User: The target is a HIT family protein from Actinomycetes, possibly one domain of it.

Target sequence: MTNIDVPVWDPCPFCQYLSGEREYSILWRDERVAILVTREQRGKSHVLVIPTAHKETVLALTDEESARLMVAVRQVAKAIVESSNSTAISIWQNNGLLADQKVPHVHFHVAGALDGGGTRRGEVRELSVADTEKIKEVLLDFFSID

Starting minibinder: RRYHFPSLDDPDSARAFLELLLAVNAAKGDDDDIRAANAEIRRFLRAIDQGDPDLSFESVLNFLI

Here is the predicted structure of the unmutated complex.
């Protein structure tokens, strides 16, 4: 099998966030990447780093997209550490239903570890976009793209 | 076989996808993370079945991300 098994959503929800058809807090956007603040915070300042082009899994990324995504992940991870005084960062990304990918657009989770360690599991309080805008505003003071 | 869903905003599509996730999770075995995920999936399914006016399909999407 040469393809990873993902569900197909038409329209794609991440593309809708990027087009403005669905409201979401966007910390950063350029021609290659966007950084979104997730409404289910599983760690400190939990963000999603995504390609702006619709790519279902990491196997669909070009080398240039892969490099740009990892740089963005590193840059926002630094902002999380500096803004929250976190001593640990979790980064995860899933490809395929069996690996728990439920939305078919590449998204890297980046979150500071909780004070007790790790990330929240199970049910997490859903934040409003107004709440995630506040998290975005904090991160912007520490975030820079070189 | 690929599964195609036209929209999560449609209750029938959301139900079908959530039921697929339960079936996928049953094949993975049983641990605390799978049980917690299934509890949330079943909560959403009950809300759809009952026509819960507080149910937001955006909330389902946030759970899936």
């Amino acid at each position: 099998m040469t393809n990873i098994d993902v569900p197909v959503w038409d329209p794609c929800p991440f593309c809708q966030y990027l087009s403005g058809e669905r409201e979401y807090s966007i910390l950063w956007r350029d021609e290659r990447v966007a950084i979104l603040v997730t409404r289910e915070q599983r760690g400190k300042s939990h963000v999603l780093v995504i390609p702006t082009a619709h790519k279902e899994t990491v196997l669909a990324l070009t080398d240039e997209e892969s490099a740009r995504l990892m740089v963005a992940v590193r840059q926002v991870a630094k902002a999380i550490v500096e803004s929250s005084n976190s001593t640990a960062i979790s980064i995860w990304q899933n490809n395929g239903l069996l690996a728990d990918q439920k939305v078919p657009h590449v998204h890297f989770h980046v979150a500071g570890a909780l004070d007790g360690g790790g990330t929240r599991r199970g049910e997490v309080r859903e934040l409003s976009v107004a709440d995630t805008e506040k998290i975005k505003e904090v991160l912007l003071d520490f975030f820079s793209i070189d | 076989r690929r599964y195609h869903f036209p929209s999560l905003d449609d209750p029938d599509s959301a139900r079908a996808f959530l039921e697929l996730l339960l079936a996928v999770n049953a094949a993975k075995g049983d641990d605390d993370d799978i049980r917690a995920a299934n509890a949330e999936i079943r909560r959403f399914l009950r809300a759809i079945d009952q026509g819960d006016p507080d149910l937001s399909f955006e909330s389902v999407l946030n759970f899936l991300i």

Where does the binder sit?

Model: It pairs with the target's strand around V8 and W9, covers the helix carrying P13, F14 and Y17, and reaches charged loops that include R22, E40, K102 and E123. All structures here are computed, and each mutation's effect is inferred from a model's assessment of the interface, not measured.

User: Each trial mutates the best design so far. What does L61F do?

Model: It scores below the start. In binder helix 3, leucine packs against target P13, Y17 and R22. Phenylalanine trades R22 for W9, F14, Y24 and V103, but binder I65 loses target Y17, and binder F5 loses a backbone hydrogen bond. The ring may crowd its neighbours.

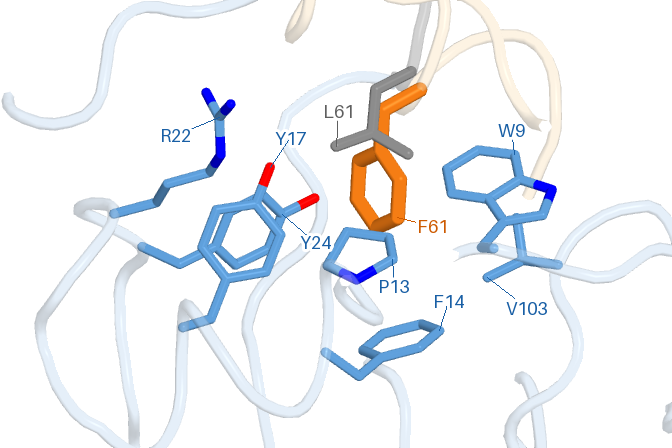
L61F near target P13, Y17 and R22, with the old side chain gray, the new one orange and target residues blue. Dashes in these pictures mark polar contacts in a single prediction; the description keeps to bonds found in a majority of the models.

User: And N62D, next door?

Model: It is predicted to be neutral. Asparagine hydrogen-bonds to target E126. Aspartate gains a salt bridge with target R39 but sets a negative charge beside E126, and the effects may cancel.

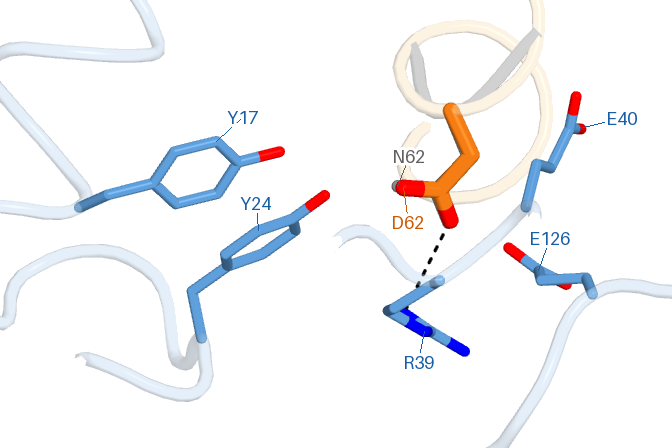
N62D with target R39, E40 and E126.

User: What about L61K?

Model: A large predicted loss, with no reliable pose. Lysine probably puts a charge where leucine covers target P13 and Y17, close to the positive R22.

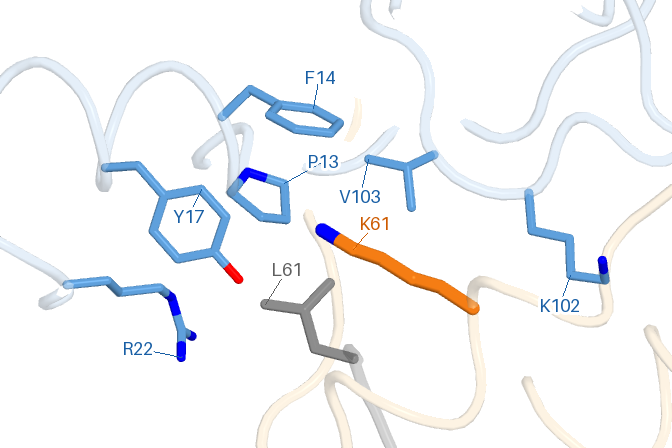
L61K overlaid on the earlier pose, with target P13, Y17 and R22.

User: L64V with I65L?

Model: The pair scores far below the start, and the binder cannot be placed confidently. At its C-terminus, L64 rests on target K102 and I65 on F14, Y17 and L48. Both replacements are hydrophobic, so shape may matter, though either could be responsible.

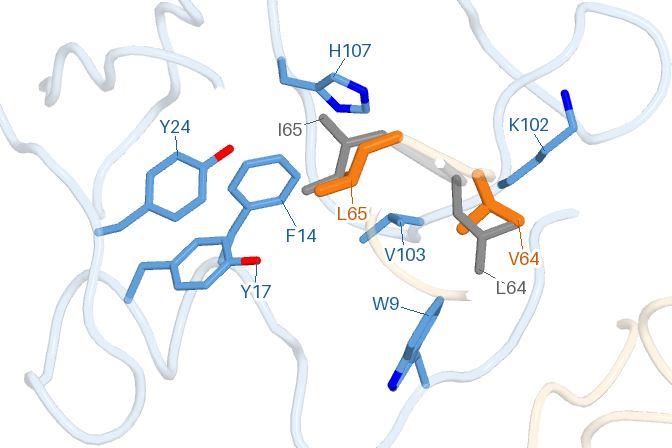
L64V and I65L with target F14, Y17 and K102.

User: How do F5W and K28N fare?

Model: They come out behind in the prediction. In the binder's strand, tryptophan keeps target W9 but loses P7 and the backbone bonds to V8 and D10. In helix 1, asparagine gives up lysine's salt bridge with target D100. Either loss could explain it.

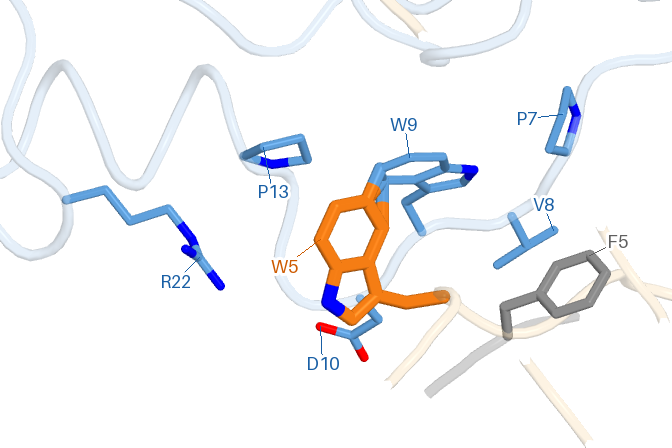
F5W with target P7, V8, W9 and D10.

User: E40M plus N62G?

Model: This is predicted to diminish binding greatly, and the pose becomes uncertain. Methionine removes a negative charge from helix 2 near target E123, while glycine removes the side chain touching target R39, E40 and E126. Glycine can also destabilize helices, but neither mutation is isolated.

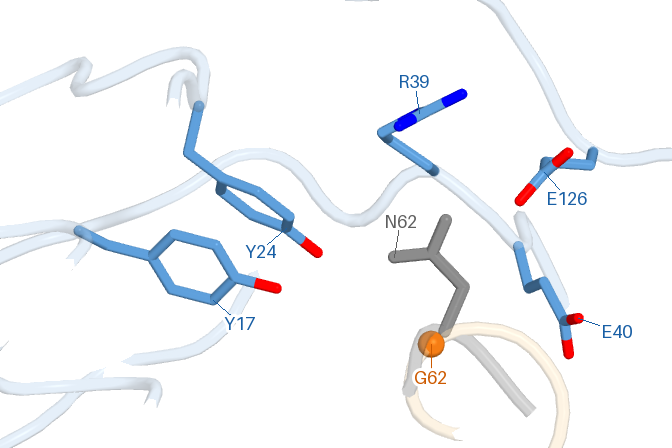
N62G overlaid on the earlier pose, with target R39, E40 and E126.

User: F17M with A36E?

Model: The prediction hardly moves. In helix 1, methionine keeps phenylalanine's packing on target P7, W9 and K102. Glutamate in helix 2 settles against target G122, which alanine only grazes, without evident benefit.

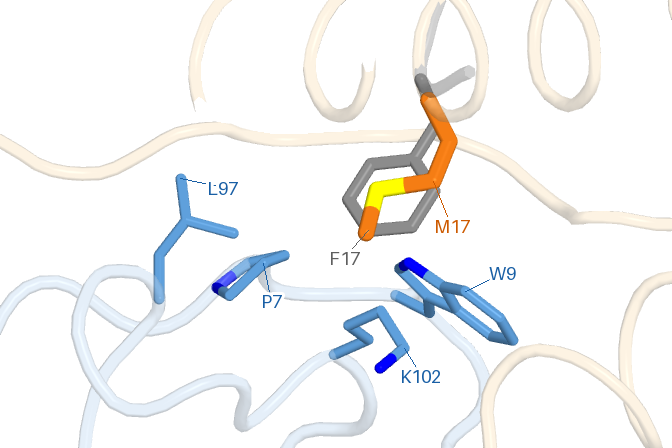
F17M with target P7, W9 and K102.

User: And F17L alone?

Model: It scores level with the start. Leucine keeps target P7 and W9 but loses K102, suggesting that this position needs no aromatic ring.

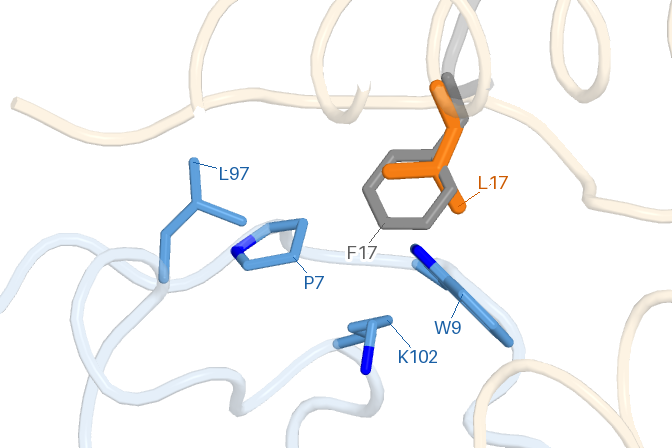
F17L with target P7, W9 and K102.

User: What happens with D33W?

Model: It is predicted to be strongly deleterious, leaving no dependable pose. The helix 2 aspartate forms a salt bridge with target R121. Tryptophan cannot, and its bulk may also interfere.

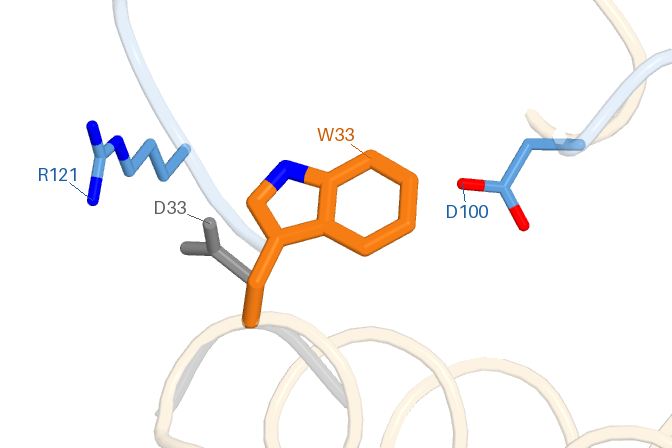
D33W overlaid on the earlier pose, with target D100 and R121.

User: What about E40R?

Model: A predicted gain, making this the best design so far. The binder's glutamate sits beside a like charge, target E123. Arginine still packs there and forms a salt bridge with the target's own E40, while binder R43 now pairs with E123. Matching this acidic patch apparently outweighs approaching target R42.

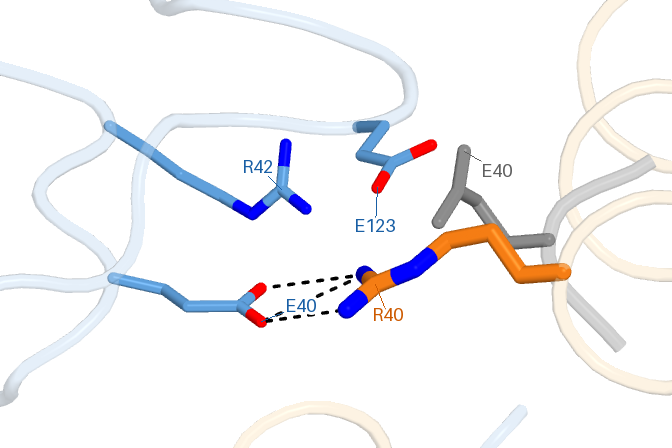
Binder E40R with target E40, R42 and E123.

User: L8I and A36I on that background?

Model: They score about the same as the E40R design and are not kept. Isoleucine at loop position 8 packs on target W9 as leucine does, and at 36 it only brushes target G122 and E123.

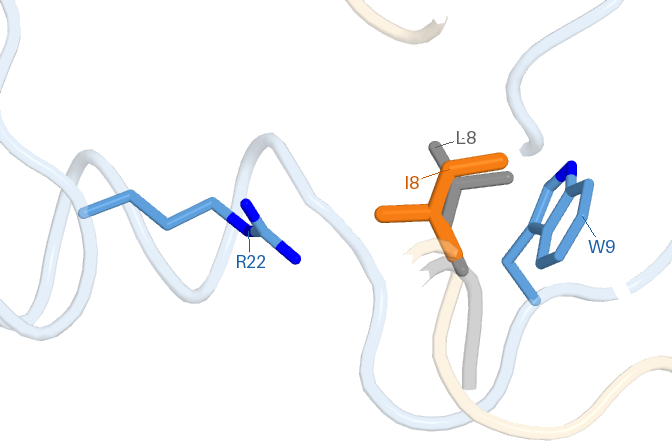
L8I with target W9 and R22.

User: L8V with E58K?

Model: These come out far behind in the prediction, without a trustworthy pose. Valine offers target W9 less surface, and lysine in helix 3 replaces a salt bridge to target R22 with likely repulsion. The charge reversal is plausible as the cause, but unproven.

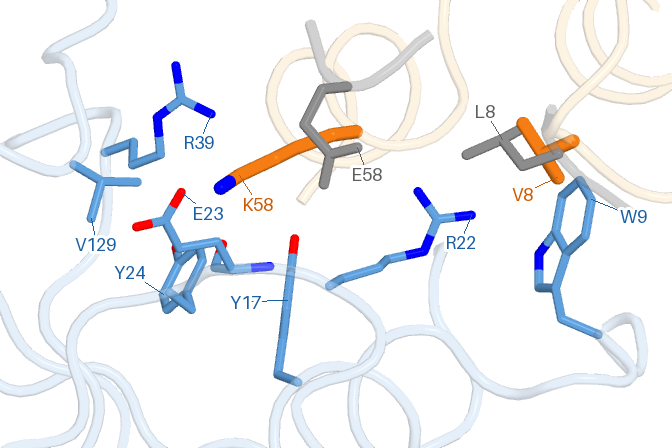
L8V and E58K overlaid on the earlier pose, with target W9, Y17 and R22.

User: Y3S with L61N?

Model: The predicted loss is large, and the placement unreliable. Binder Y3 bonds to target V8 through its backbone, which serine could in principle also do. Asparagine puts a polar group against target P13 and Y17. That fits a preference for leucine at 61, although Y3S may contribute.

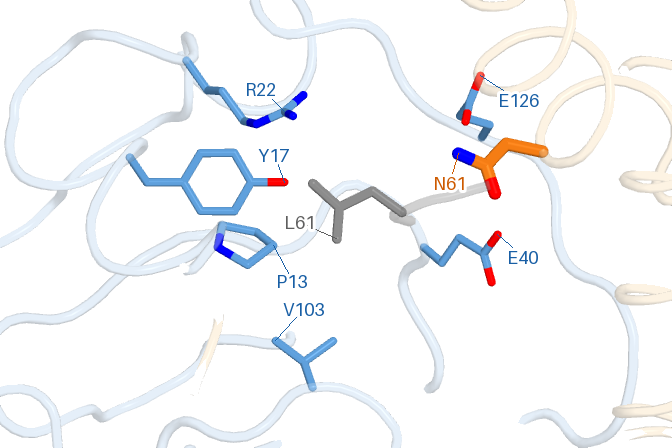
L61N overlaid on the earlier pose, with target P13, Y17 and R22.

User: R2W and L8Y?

Model: They score far below the best design so far, with no clear pose. Tryptophan removes the N-terminal loop's salt bridge from position 2 to target E56, and tyrosine may be too bulky beside target W9. Their effects cannot be separated.

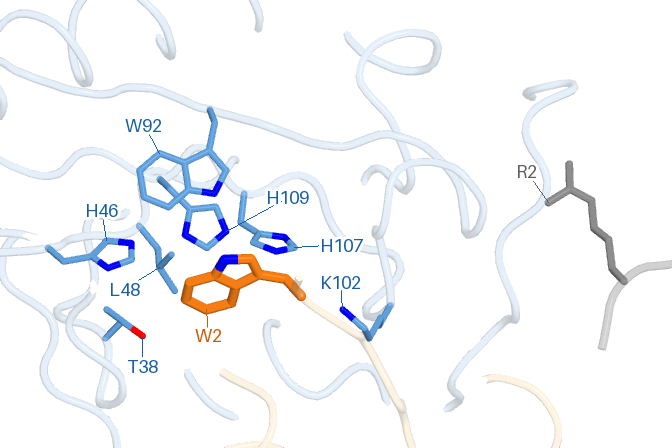
R2W overlaid on the earlier pose, with target H46, L48 and W92.

User: H4Y with L64F?

Model: The pair is predicted to diminish binding sharply, and no convincing complex emerges. Binder H4 packs on target V8, and binder L64 on target K102. Both replacements are larger, so crowding is possible at either site.

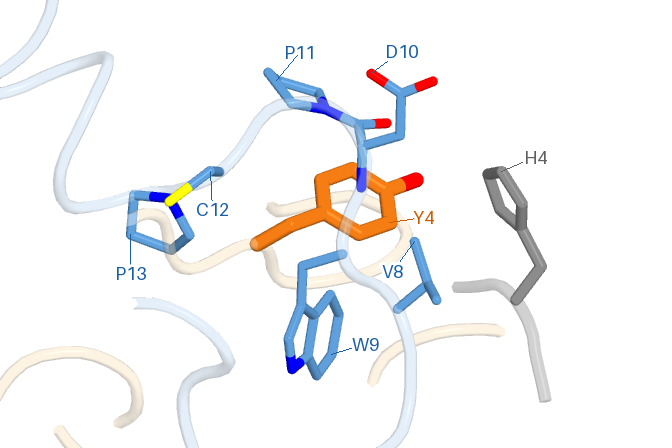
H4Y overlaid on the earlier pose, with target V8, W9 and D10.

User: P6G with A37E?

Model: This comes out ahead in the prediction, and both mutations are carried forward. Proline, just after the binder's strand, scarcely meets the target and lacks a backbone NH. With flexible glycine there, binder G6 and S7 both make backbone hydrogen bonds to target D10. In helix 2, glutamate adds a salt bridge with target K102, where alanine has no steady contact. Either or both may help.

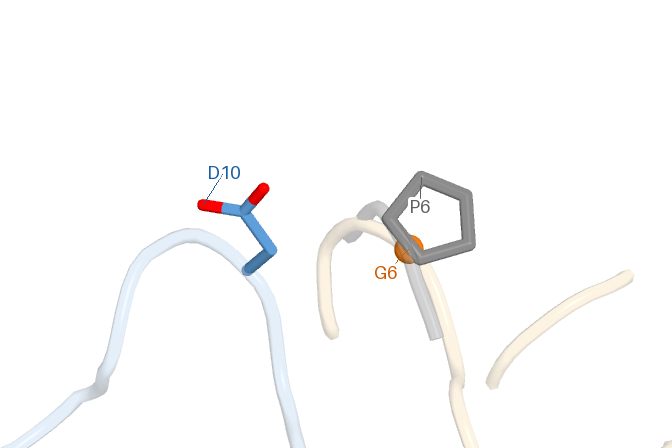
P6G with target D10.

User: L8I together with F17M?

Model: They are predicted to be beneficial, and both join the best design so far. Isoleucine keeps target W9, while methionine keeps P7, W9 and K102 and drops L97. The contacts do not explain the gain. Each appears earlier in a neutral pair, so the combination or the new background may matter.

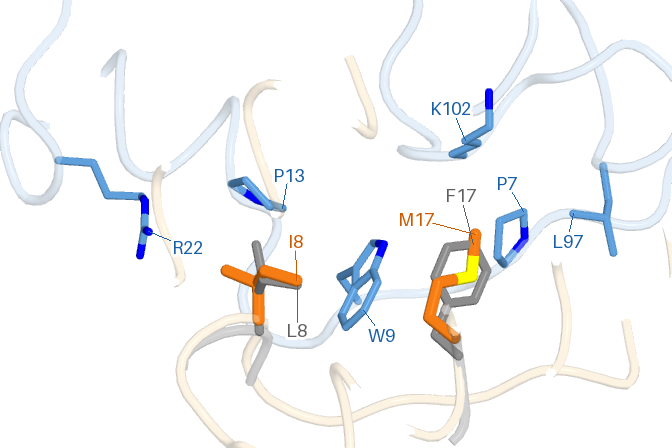
L8I and F17M with target P7, W9, L97 and K102.

User: K28W and E37D?

Model: A large predicted loss, with the pose in doubt. Tryptophan removes lysine's salt bridge to target D100, and the shorter aspartate may struggle to reach target K102. Either could account for it.

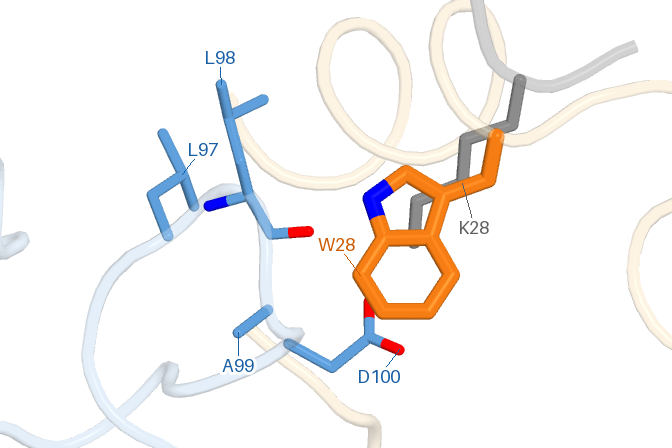
K28W overlaid on the earlier pose, with target L97, L98 and D100.

User: Which design is best overall?

Model: The one carrying P6G, L8I, F17M, A37E and E40R. It scores far above the start, with a confidently predicted interface.

Final sequence: RRYHFGSIDDPDSARAMLELLLAVNAAKGDDDDIRAENARIRRFLRAIDQGDPDLSFESVLNFLI

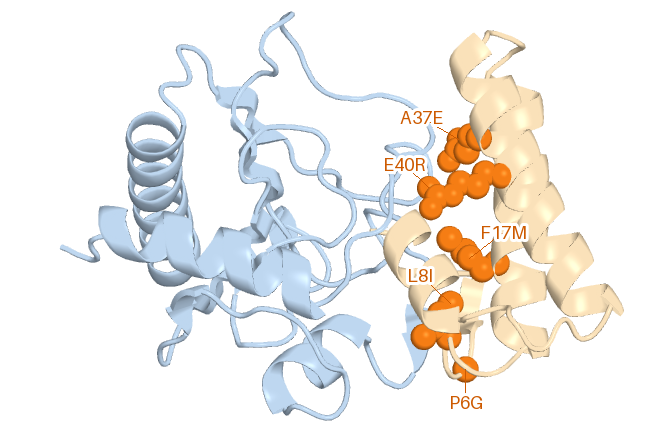
The final complex, with the target pale blue, the binder pale orange and changed side chains as orange spheres.

User: What does this target want from a binder?

Model: The predictions favor backbone pairing with target V8 and D10, through binder Y3, F5, G6 and S7. They favor moderately sized hydrophobic side chains at binder 8 and 17 against target W9, and leucine at 61 on target P13 and Y17, followed by L64 and I65.

Around these, they favor complementary charges. The clearest cases are binder R40 facing target E40 and E123, and binder D33 facing target R121. Binder K28, E37 and E58 pair with target D100, K102 and R22 respectively, though their support comes only from double mutations.

The predictions argue against phenylalanine or lysine at binder 61 and tryptophan at 33 and, less directly, against reshaping the C-terminal packing or sacrificing salt bridges for bulk.